# Mutating a nanobody against an EthD domain-containing protein

The target is an EthD domain-containing protein: MAQVLVVYPSGPSFDHDYYIKSHMPLVAASWGSAGLLSWEILNFTADAPYQVQATLKWKSIADFEAAAASPAAEKVFGDIKNFTSAEPILLKGDVVASQTLA

The starting nanobody, numbered sequentially like the target: EVQLVESGGRLVRTGGSLRLSCAASGYTSRSYDMGWFRQAPGKEREVVAAISSLGGVIWYADSVKGRFTISRDNAKNTVYLQMNSLKPEDTAVYYCARLRGGVLNWKREEFYKYWGQGTQVTVSS

Co-folded model of the target and the binder:
């Protein structure tokens, strides 16, 4: 189980409706059969150094890397300019522990 | 700390081939995305190739595409740059570097935390 985080710096404008209604469905359609398990969008509280984060749960880092190498990746990454001029940071890792409480 | 050591730079003729290696030494617990950069005299340092932590994604600058091949052997903590059909324009100090981000960040030098000291490649006409 892995996560990929795409984090957008504060400052530049961000089209939240496009992101949720257009970009994330494109991501799901592109990679839902390639190992992407779920997505979640977080709006940070005011004055944070980042404004938006996508959390993408993946079967594995290897599945993410294969998806990012596929032709669909050009479409997904190339769509960023349609909702923000912010340059996102992409972080990836394995989940090594978790617990659900109550 | 983590140190990166480039090797393999030397003088070669136009049209020749050369393989650079980038070995991690010291403490390192995880594979990272890696990039190869070069800096020609009087020029700004530029990224020429990058490779993801597991080797699944690879990128090349247009100026080297088709001539250079980046690869990695994670068992040896080593990244390679095979350079073929070398031109005088490829003359530069070549650096390897470890990325703090992912595939979206490969072209931006500020996302690379650890750098090697460089190896000189000279291509004679």
């Amino acid at each position: 189980m892995a996560q990929v985080l795409v984090v957008y710096p504060s400052g530049p404008s961000f089209d939240h409706d496009y992101y949720i209604k257009s970009h994330m469905p494109l991501v799901a359609a592109s990679w839902g059969s390639a190992g992407l398990l779920s997505w979640e969008i977080l709006n940070f509280t005011a004055d944070a150094p980042y404004q938006v984060q996508a959390t993408l749960k993946w079967k594995s880092i290897a599945d993410f890397e294969a998806a990012a190498a596929s032709p669909a990746a050009e479409k997904v990454f190339g769509d960023i300019k349609n909702f923000t001029s912010a340059e996102p940071i992409l972080l990836k890792g394995d989940v090594v522990a978790s617990q659900t409480l109550a | 700390e983590v140190q990166l050591v480039e090797s393999g730079g030397r003088l070669v003729r136009t049209g020749g081939s050369l393989r650079l290696s980038c070995a991690a030494s010291g403490y390192t617990s995880r594979s990272y995305d890696m990039g190869w950069f070069r800096q020609a005299p009087g020029k700004e340092r530029e990224v020429v190739a990058a490779i993801s932590s597991l080797g699944g994604v690879i990128w090349y600058a247009d100026s080297v595409k088709g001539r250079f091949t980046i690869s990695r052997d994670n068992a040896k903590n080593t990244v390679y740059l095979q350079m073929n059909s070398l031109k005088p324009e490829d003359t530069a100090v070549y650096y390897c570097a470890r990325l703090r981000g992912g595939v979206l960040n490969w072209k931006r030098e500020e996302f690379y935390k650890y750098w090697g000291q460089g190896t000189q490649v000279t291509v004679s006409s």

Nothing here is measured; every structure and binding effect is a computed prediction.

## Leucine 54 to histidine, glycine 55 to lysine, glycine 102 to isoleucine

Problem: Binder Leu54 rests against target Ile61, Ala62 and Glu65, Gly55 grazes Glu65, and Gly102 shares a backbone hydrogen bond with target Leu90. Does this mutant bind less well than the starting template?

Solution: Yes, far less well, by prediction. It finds no reliable pose, leaving the cause unclear.

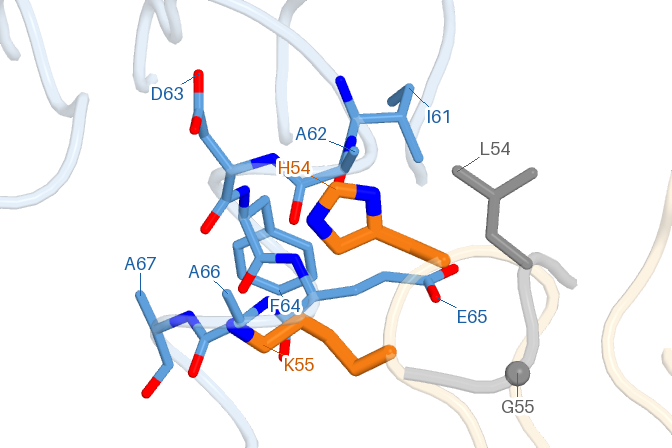
Leucine 54 to histidine and glycine 55 to lysine on the template's pose (old gray, new orange), with target Ile61 through Ala67 (blue). Each close-up shows one of several predicted models, with close polar atoms joined by dashes; the discussion ignores those that don't recur across predictions.

## Serine 53 to tyrosine, arginine 100 to tyrosine, glycine 102 to asparagine

Problem: Binder Ser53 hydrogen-bonds to target Glu65 and Lys92, Arg100 brushes target Leu91, and Gly102 pairs with target Leu90. Worth mutating?

Solution: Probably not; predicted binding falls sharply. Placement is uncertain, though tyrosine may crowd serine's polar site.

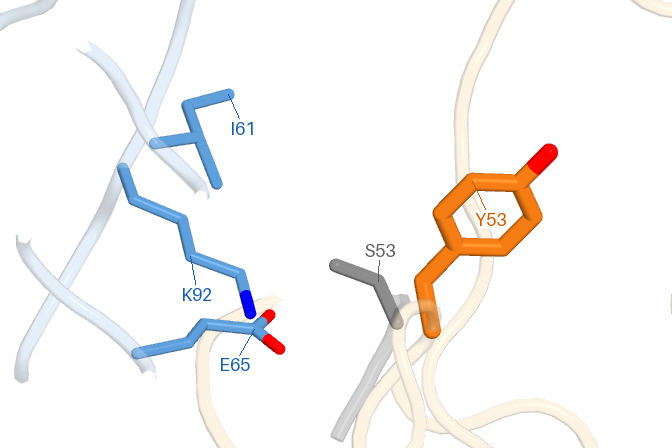
Serine 53 to tyrosine, near target Glu65 and Lys92.

## Valine 103 to isoleucine

Problem: Binder Val103 leans on target Phe77. Should this mutation increase affinity?

Solution: Yes, an increase is expected, and this becomes the template. Ile103 still meets Phe77, and its extra carbon may cover the ring better.

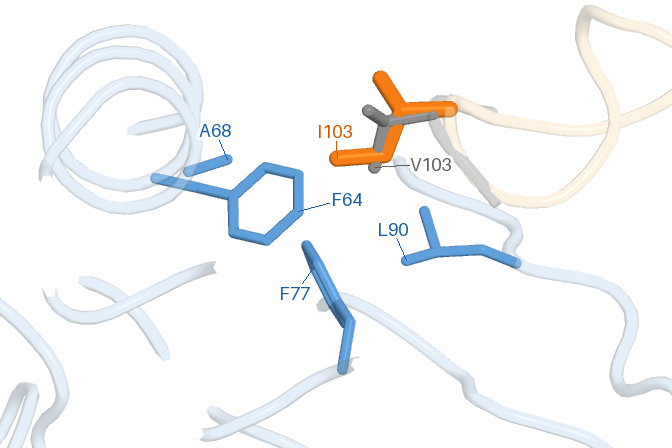
Valine 103 to isoleucine, near target Phe77.

## Leucine 54 to glycine, glycine 102 to valine, asparagine 105 to glycine

Problem: Binder Leu54 covers the target's Glu65 helix, while Gly102 and Asn105 hydrogen-bond to target backbone around Leu90. Is binding impaired?

Solution: Yes, severely in the prediction, with no dependable pose. Stripping away contacting side chains may contribute.

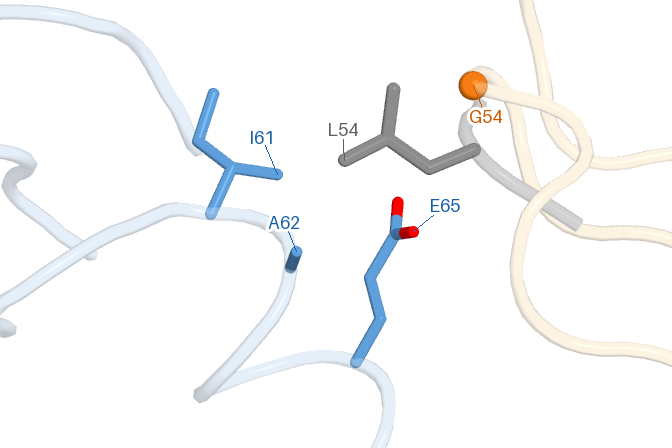
Leucine 54 to glycine, near target Ile61, Ala62 and Glu65.

## Serine 52 to glutamine

Problem: Binder Ser52, in CDR2, hydrogen-bonds to target Glu65. Does glutamine improve, impair or maintain binding?

Solution: It likely impairs it. Gln52 bonds to Glu65's backbone instead, and its length apparently disturbs the loop: binder Ser53 loses target Lys92, while binder Gly56 and Val57 lose contacts with Glu65.

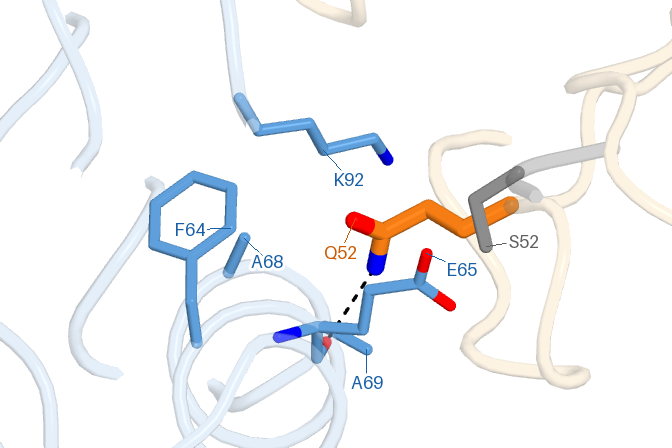
Serine 52 to glutamine, near target Glu65 and Lys92.

## Leucine 104 to methionine, asparagine 105 to valine, tryptophan 106 to tyrosine

Problem: Binder Leu104 touches target Phe77, Pro88 and Leu90, Asn105 bonds to target backbone, and Trp106 has no consistent partner. Does this mutant bind less well?

Solution: Yes, predicted binding is much weaker. Without a trustworthy pose, contacts cannot explain why.

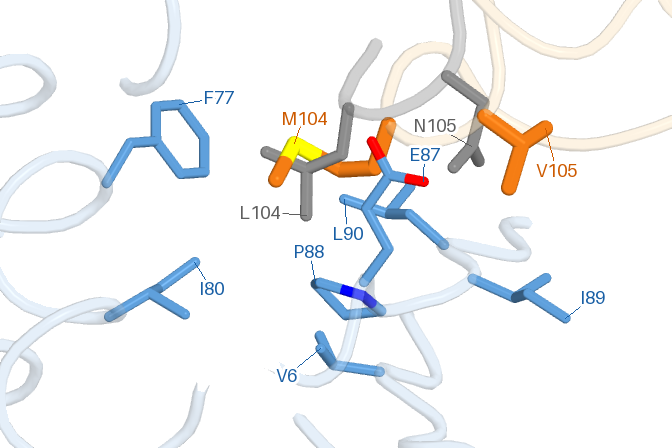
Leucine 104 to methionine and asparagine 105 to valine, near target Phe77 and Pro88.

## Serine 53 to aspartate

Problem: Binder Ser53 bridges target Glu65 and Lys92. Is aspartate worth trying?

Solution: Probably not; a steep loss is predicted, with no settled pose. Repulsion from Glu65 plausibly outweighs any attraction to Lys92.

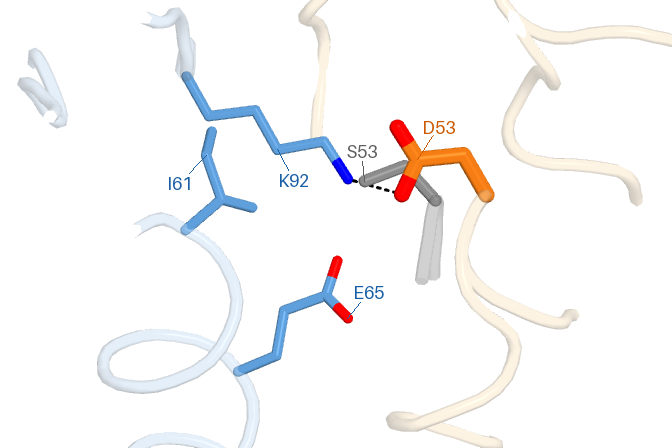
Serine 53 to aspartate, near target Glu65 and Lys92.

## Leucine 104 to valine

Problem: Binder Leu104, in CDR3, nestles against target Phe77, Pro88 and Leu90. Should valine increase affinity?

Solution: No; a large decrease is expected. The nanobody shifts, putting Val104 against target Phe64, Leu90 and Lys92. New backbone bonds form, but CDR2 loses contacts with target Ile61 and Glu65. Valine may be too short to anchor the original pose.

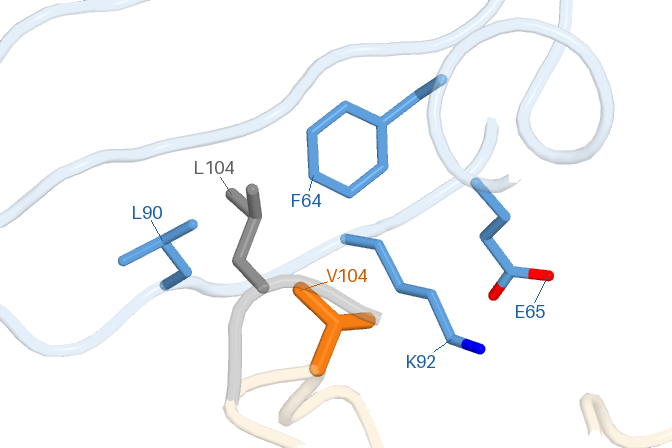
Leucine 104 to valine, with the template laid onto the new pose, near target Phe64, Leu90 and Lys92.

## Serine 52 to glutamate, serine 53 to arginine, arginine 108 to asparagine

Problem: Both binder serines bond to target Glu65, and Arg108 forms a salt bridge with target Glu87. Is binding impaired?

Solution: Yes, heavily, by prediction. No clear pose emerges; crowding around Glu65 and removing the salt bridge could both matter.

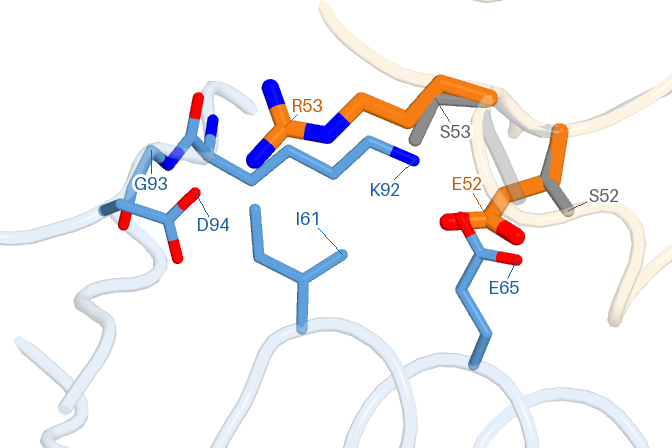
Serine 52 to glutamate and serine 53 to arginine on the template's pose, near target Glu65.

## Glycine 56 to alanine, glycine 101 to valine, arginine 108 to lysine

Problem: Binder Gly56's backbone bonds to target Glu65, Gly101 skims target Leu90 and Leu91, and Arg108 pairs with target Glu87. Does binding improve, decline or hold?

Solution: It likely improves, and all three mutations join the template. Ala56 adds packing against Glu65, Val101 lies on target Ile89 and Leu91, and Lys108 keeps the salt bridge, though binder Asn105 loses its bond to Leu90. Added nonpolar contact may explain the gain, but no mutation is tested alone.

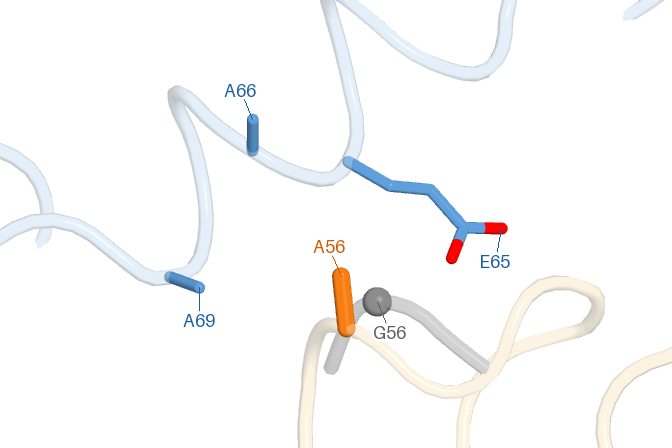
Glycine 56 to alanine, near target Glu65, Ala66 and Ala69.

## Aspartate 33 to glutamate, serines 52 and 53 to glycine

Problem: Binder Asp33, in CDR1, forms a salt bridge with target Lys92, and the serines hold target Glu65. Does this mutant bind less well?

Solution: Yes, a large drop is predicted. Its pose is unresolved, possibly because glycines lack the hydroxyls that engage Glu65.

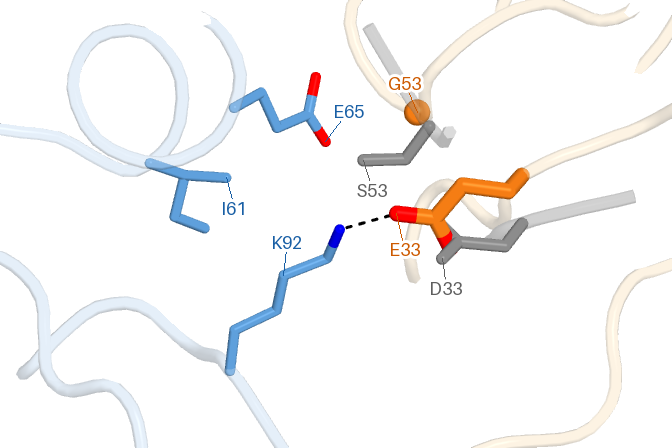
Aspartate 33 to glutamate and serine 53 to glycine, near target Glu65 and Lys92.

## Leucine 54 to lysine, leucine 104 to tyrosine, asparagine 105 to valine

Problem: Binder Leu54 covers the target's Glu65 helix, Leu104 meets target Phe77 and Leu90, and Asn105 bonds to target Pro88. Worth changing?

Solution: Probably not; predicted binding plunges, without a credible pose. Polar groups may suit these largely greasy patches poorly.

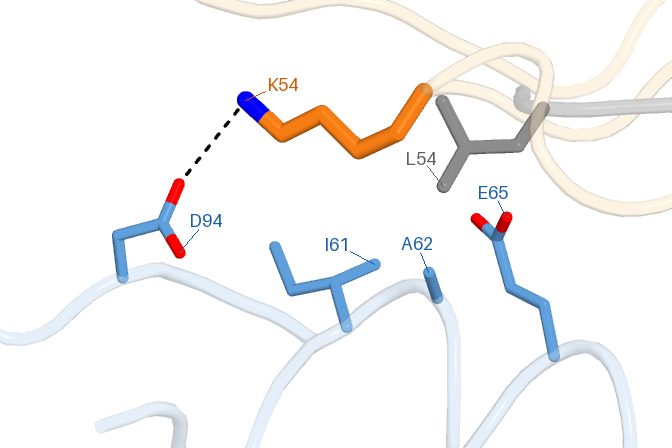
Leucine 54 to lysine, near target Ile61 and Ala62.

## Serine 52 to tryptophan, serine 53 to histidine, glycine 102 to tryptophan

Problem: The binder serines engage target Glu65, and Gly102 hugs target Leu90. Should these mutations increase affinity?

Solution: No; a large decrease is expected. Placement is unreliable, and the rings probably need more room than these sites offer.

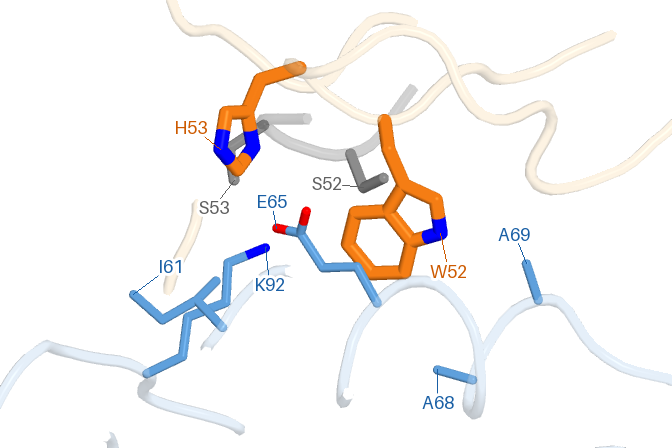
Serine 52 to tryptophan and serine 53 to histidine, near target Glu65.

## Aspartate 33 to glutamate, serine 52 to threonine, lysine 108 to phenylalanine

Problem: Binder Asp33, Ser52 and Lys108 pair with target Lys92, Glu65 and Glu87, respectively. Is binding impaired?

Solution: Yes, greatly, by prediction, with no convincing pose. Phenylalanine cannot form a salt bridge, though the subtler mutations may also contribute.

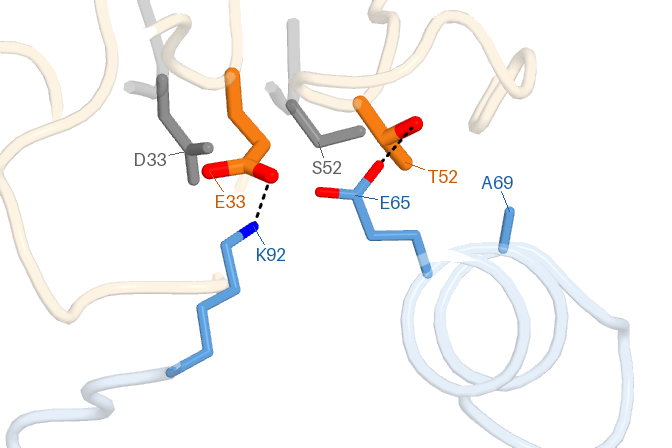
Aspartate 33 to glutamate and serine 52 to threonine, near target Glu65 and Lys92.

## Leucine 54 to arginine, glycine 102 to phenylalanine, leucine 104 to aspartate

Problem: The binder leucines cover patches around target Ile61 and Phe77, and Gly102 bonds to target Leu90. Does binding improve, decline or hold?

Solution: It likely declines steeply. No firm pose appears; burying charges against nonpolar surfaces is presumably costly.

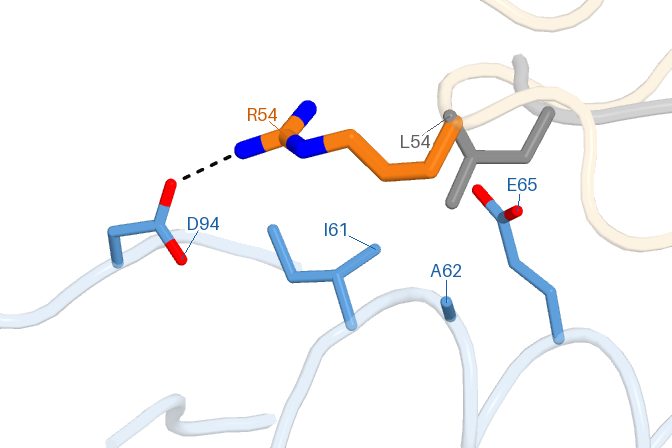
Leucine 54 to arginine, near target Ile61 and Glu65.

## Leucine 99 to isoleucine, leucine 104 to phenylalanine, asparagine 105 to serine

Problem: Binder Leu99 has no lasting target contact, Leu104 touches target Phe77 and Leu90, and Asn105 bonds to target Pro88. Does this mutant bind less well?

Solution: No, it is predicted to bind far better, and becomes the template. Phe104 reaches target Val6, Phe77, Ile80, Pro88 and Leu90, and binder Ile103 now meets Leu90 too. Ser105 only grazes the target, and Ile99 stays uninvolved. The ring plausibly fills a hydrophobic pocket, although its effect is not isolated.

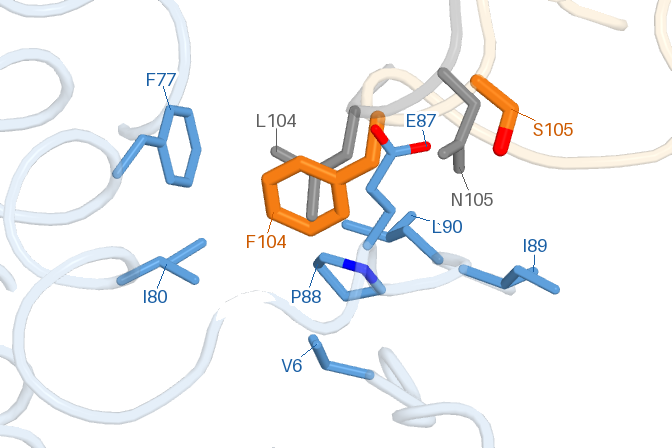
Leucine 104 to phenylalanine and asparagine 105 to serine, near target Val6, Phe77 and Pro88.

## Serine 52 to histidine, leucine 54 to tyrosine, alanine 56 to arginine

Problem: These binder residues all touch target Glu65. Are they worth enlarging?

Solution: Probably not; predicted binding falls far below the template's. The pose is uncertain, perhaps because CDR2 becomes overcrowded.

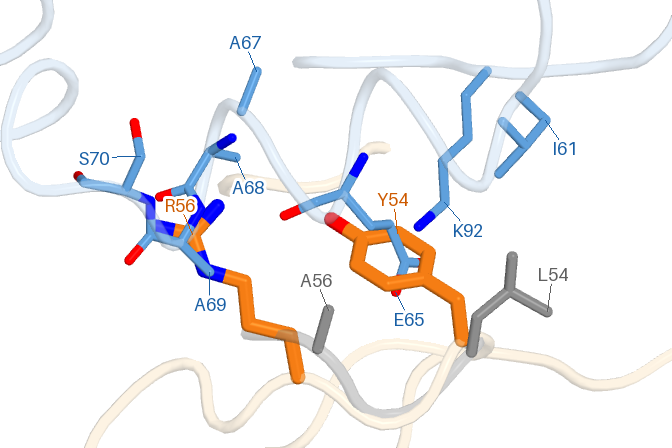
Leucine 54 to tyrosine and alanine 56 to arginine on the template's pose, near target Glu65 and Ala69.

## Glutamate 110 to arginine

Problem: Binder Glu110 makes no persistent target contact. Should reversing its charge increase affinity?

Solution: No; essentially no change is expected, and the template stays. Arg110 also lacks a target partner, which probably explains this.

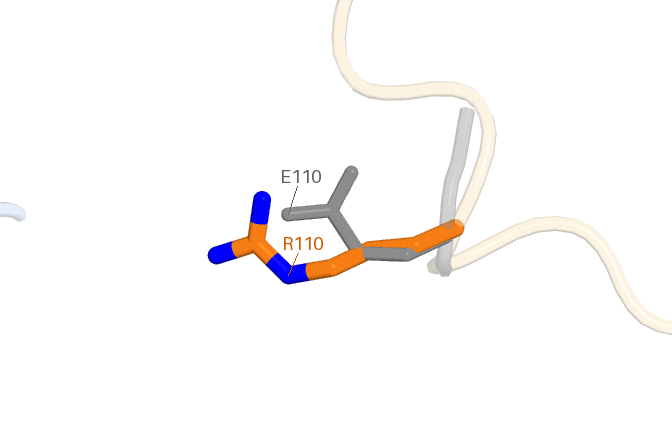
Glutamate 110 to arginine, with no target residue nearby.

## What this target wants from a binder

The best design carries Ala56, Ile99, Val101, Ile103, Phe104, Ser105 and Lys108, and is predicted to bind far better than the start.

Its sequence: EVQLVESGGRLVRTGGSLRLSCAASGYTSRSYDMGWFRQAPGKEREVVAAISSLGAVIWYADSVKGRFTISRDNAKNTVYLQMNSLKPEDTAVYYCARIRVGIFSWKKEEFYKYWGQGTQVTVSS

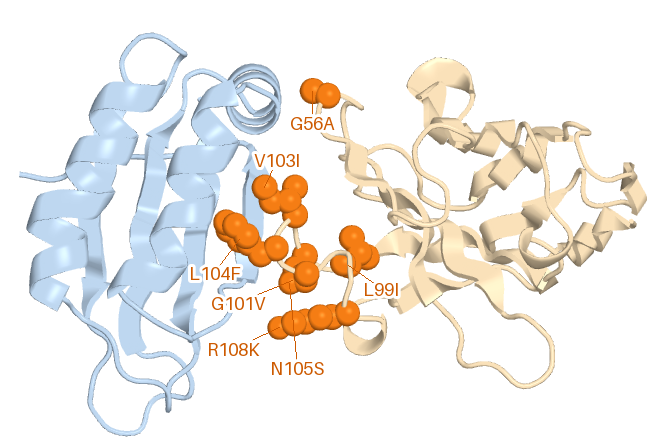
The final complex, with the target pale blue, the binder pale orange and mutated side chains as orange spheres.

The predictions favor a compact CDR2 around target Glu65: hydrogen-bonding serines at 52 and 53, leucine at 54, and small nonpolar residues at 56 and 57. In CDR3, they favor Gly102 pairing with target Leu90's backbone, flanked by hydrophobic Val101, Ile103 and Phe104, whose ring sits beside target Phe77. Binder Asp33 and Lys108 complement the charges of target Lys92 and Glu87.

They disfavor glutamine at binder position 52, aspartate at 53 and valine at 104. Bulk at 102 and charges at 54 or 104 also look risky, though that evidence comes only from combined mutations.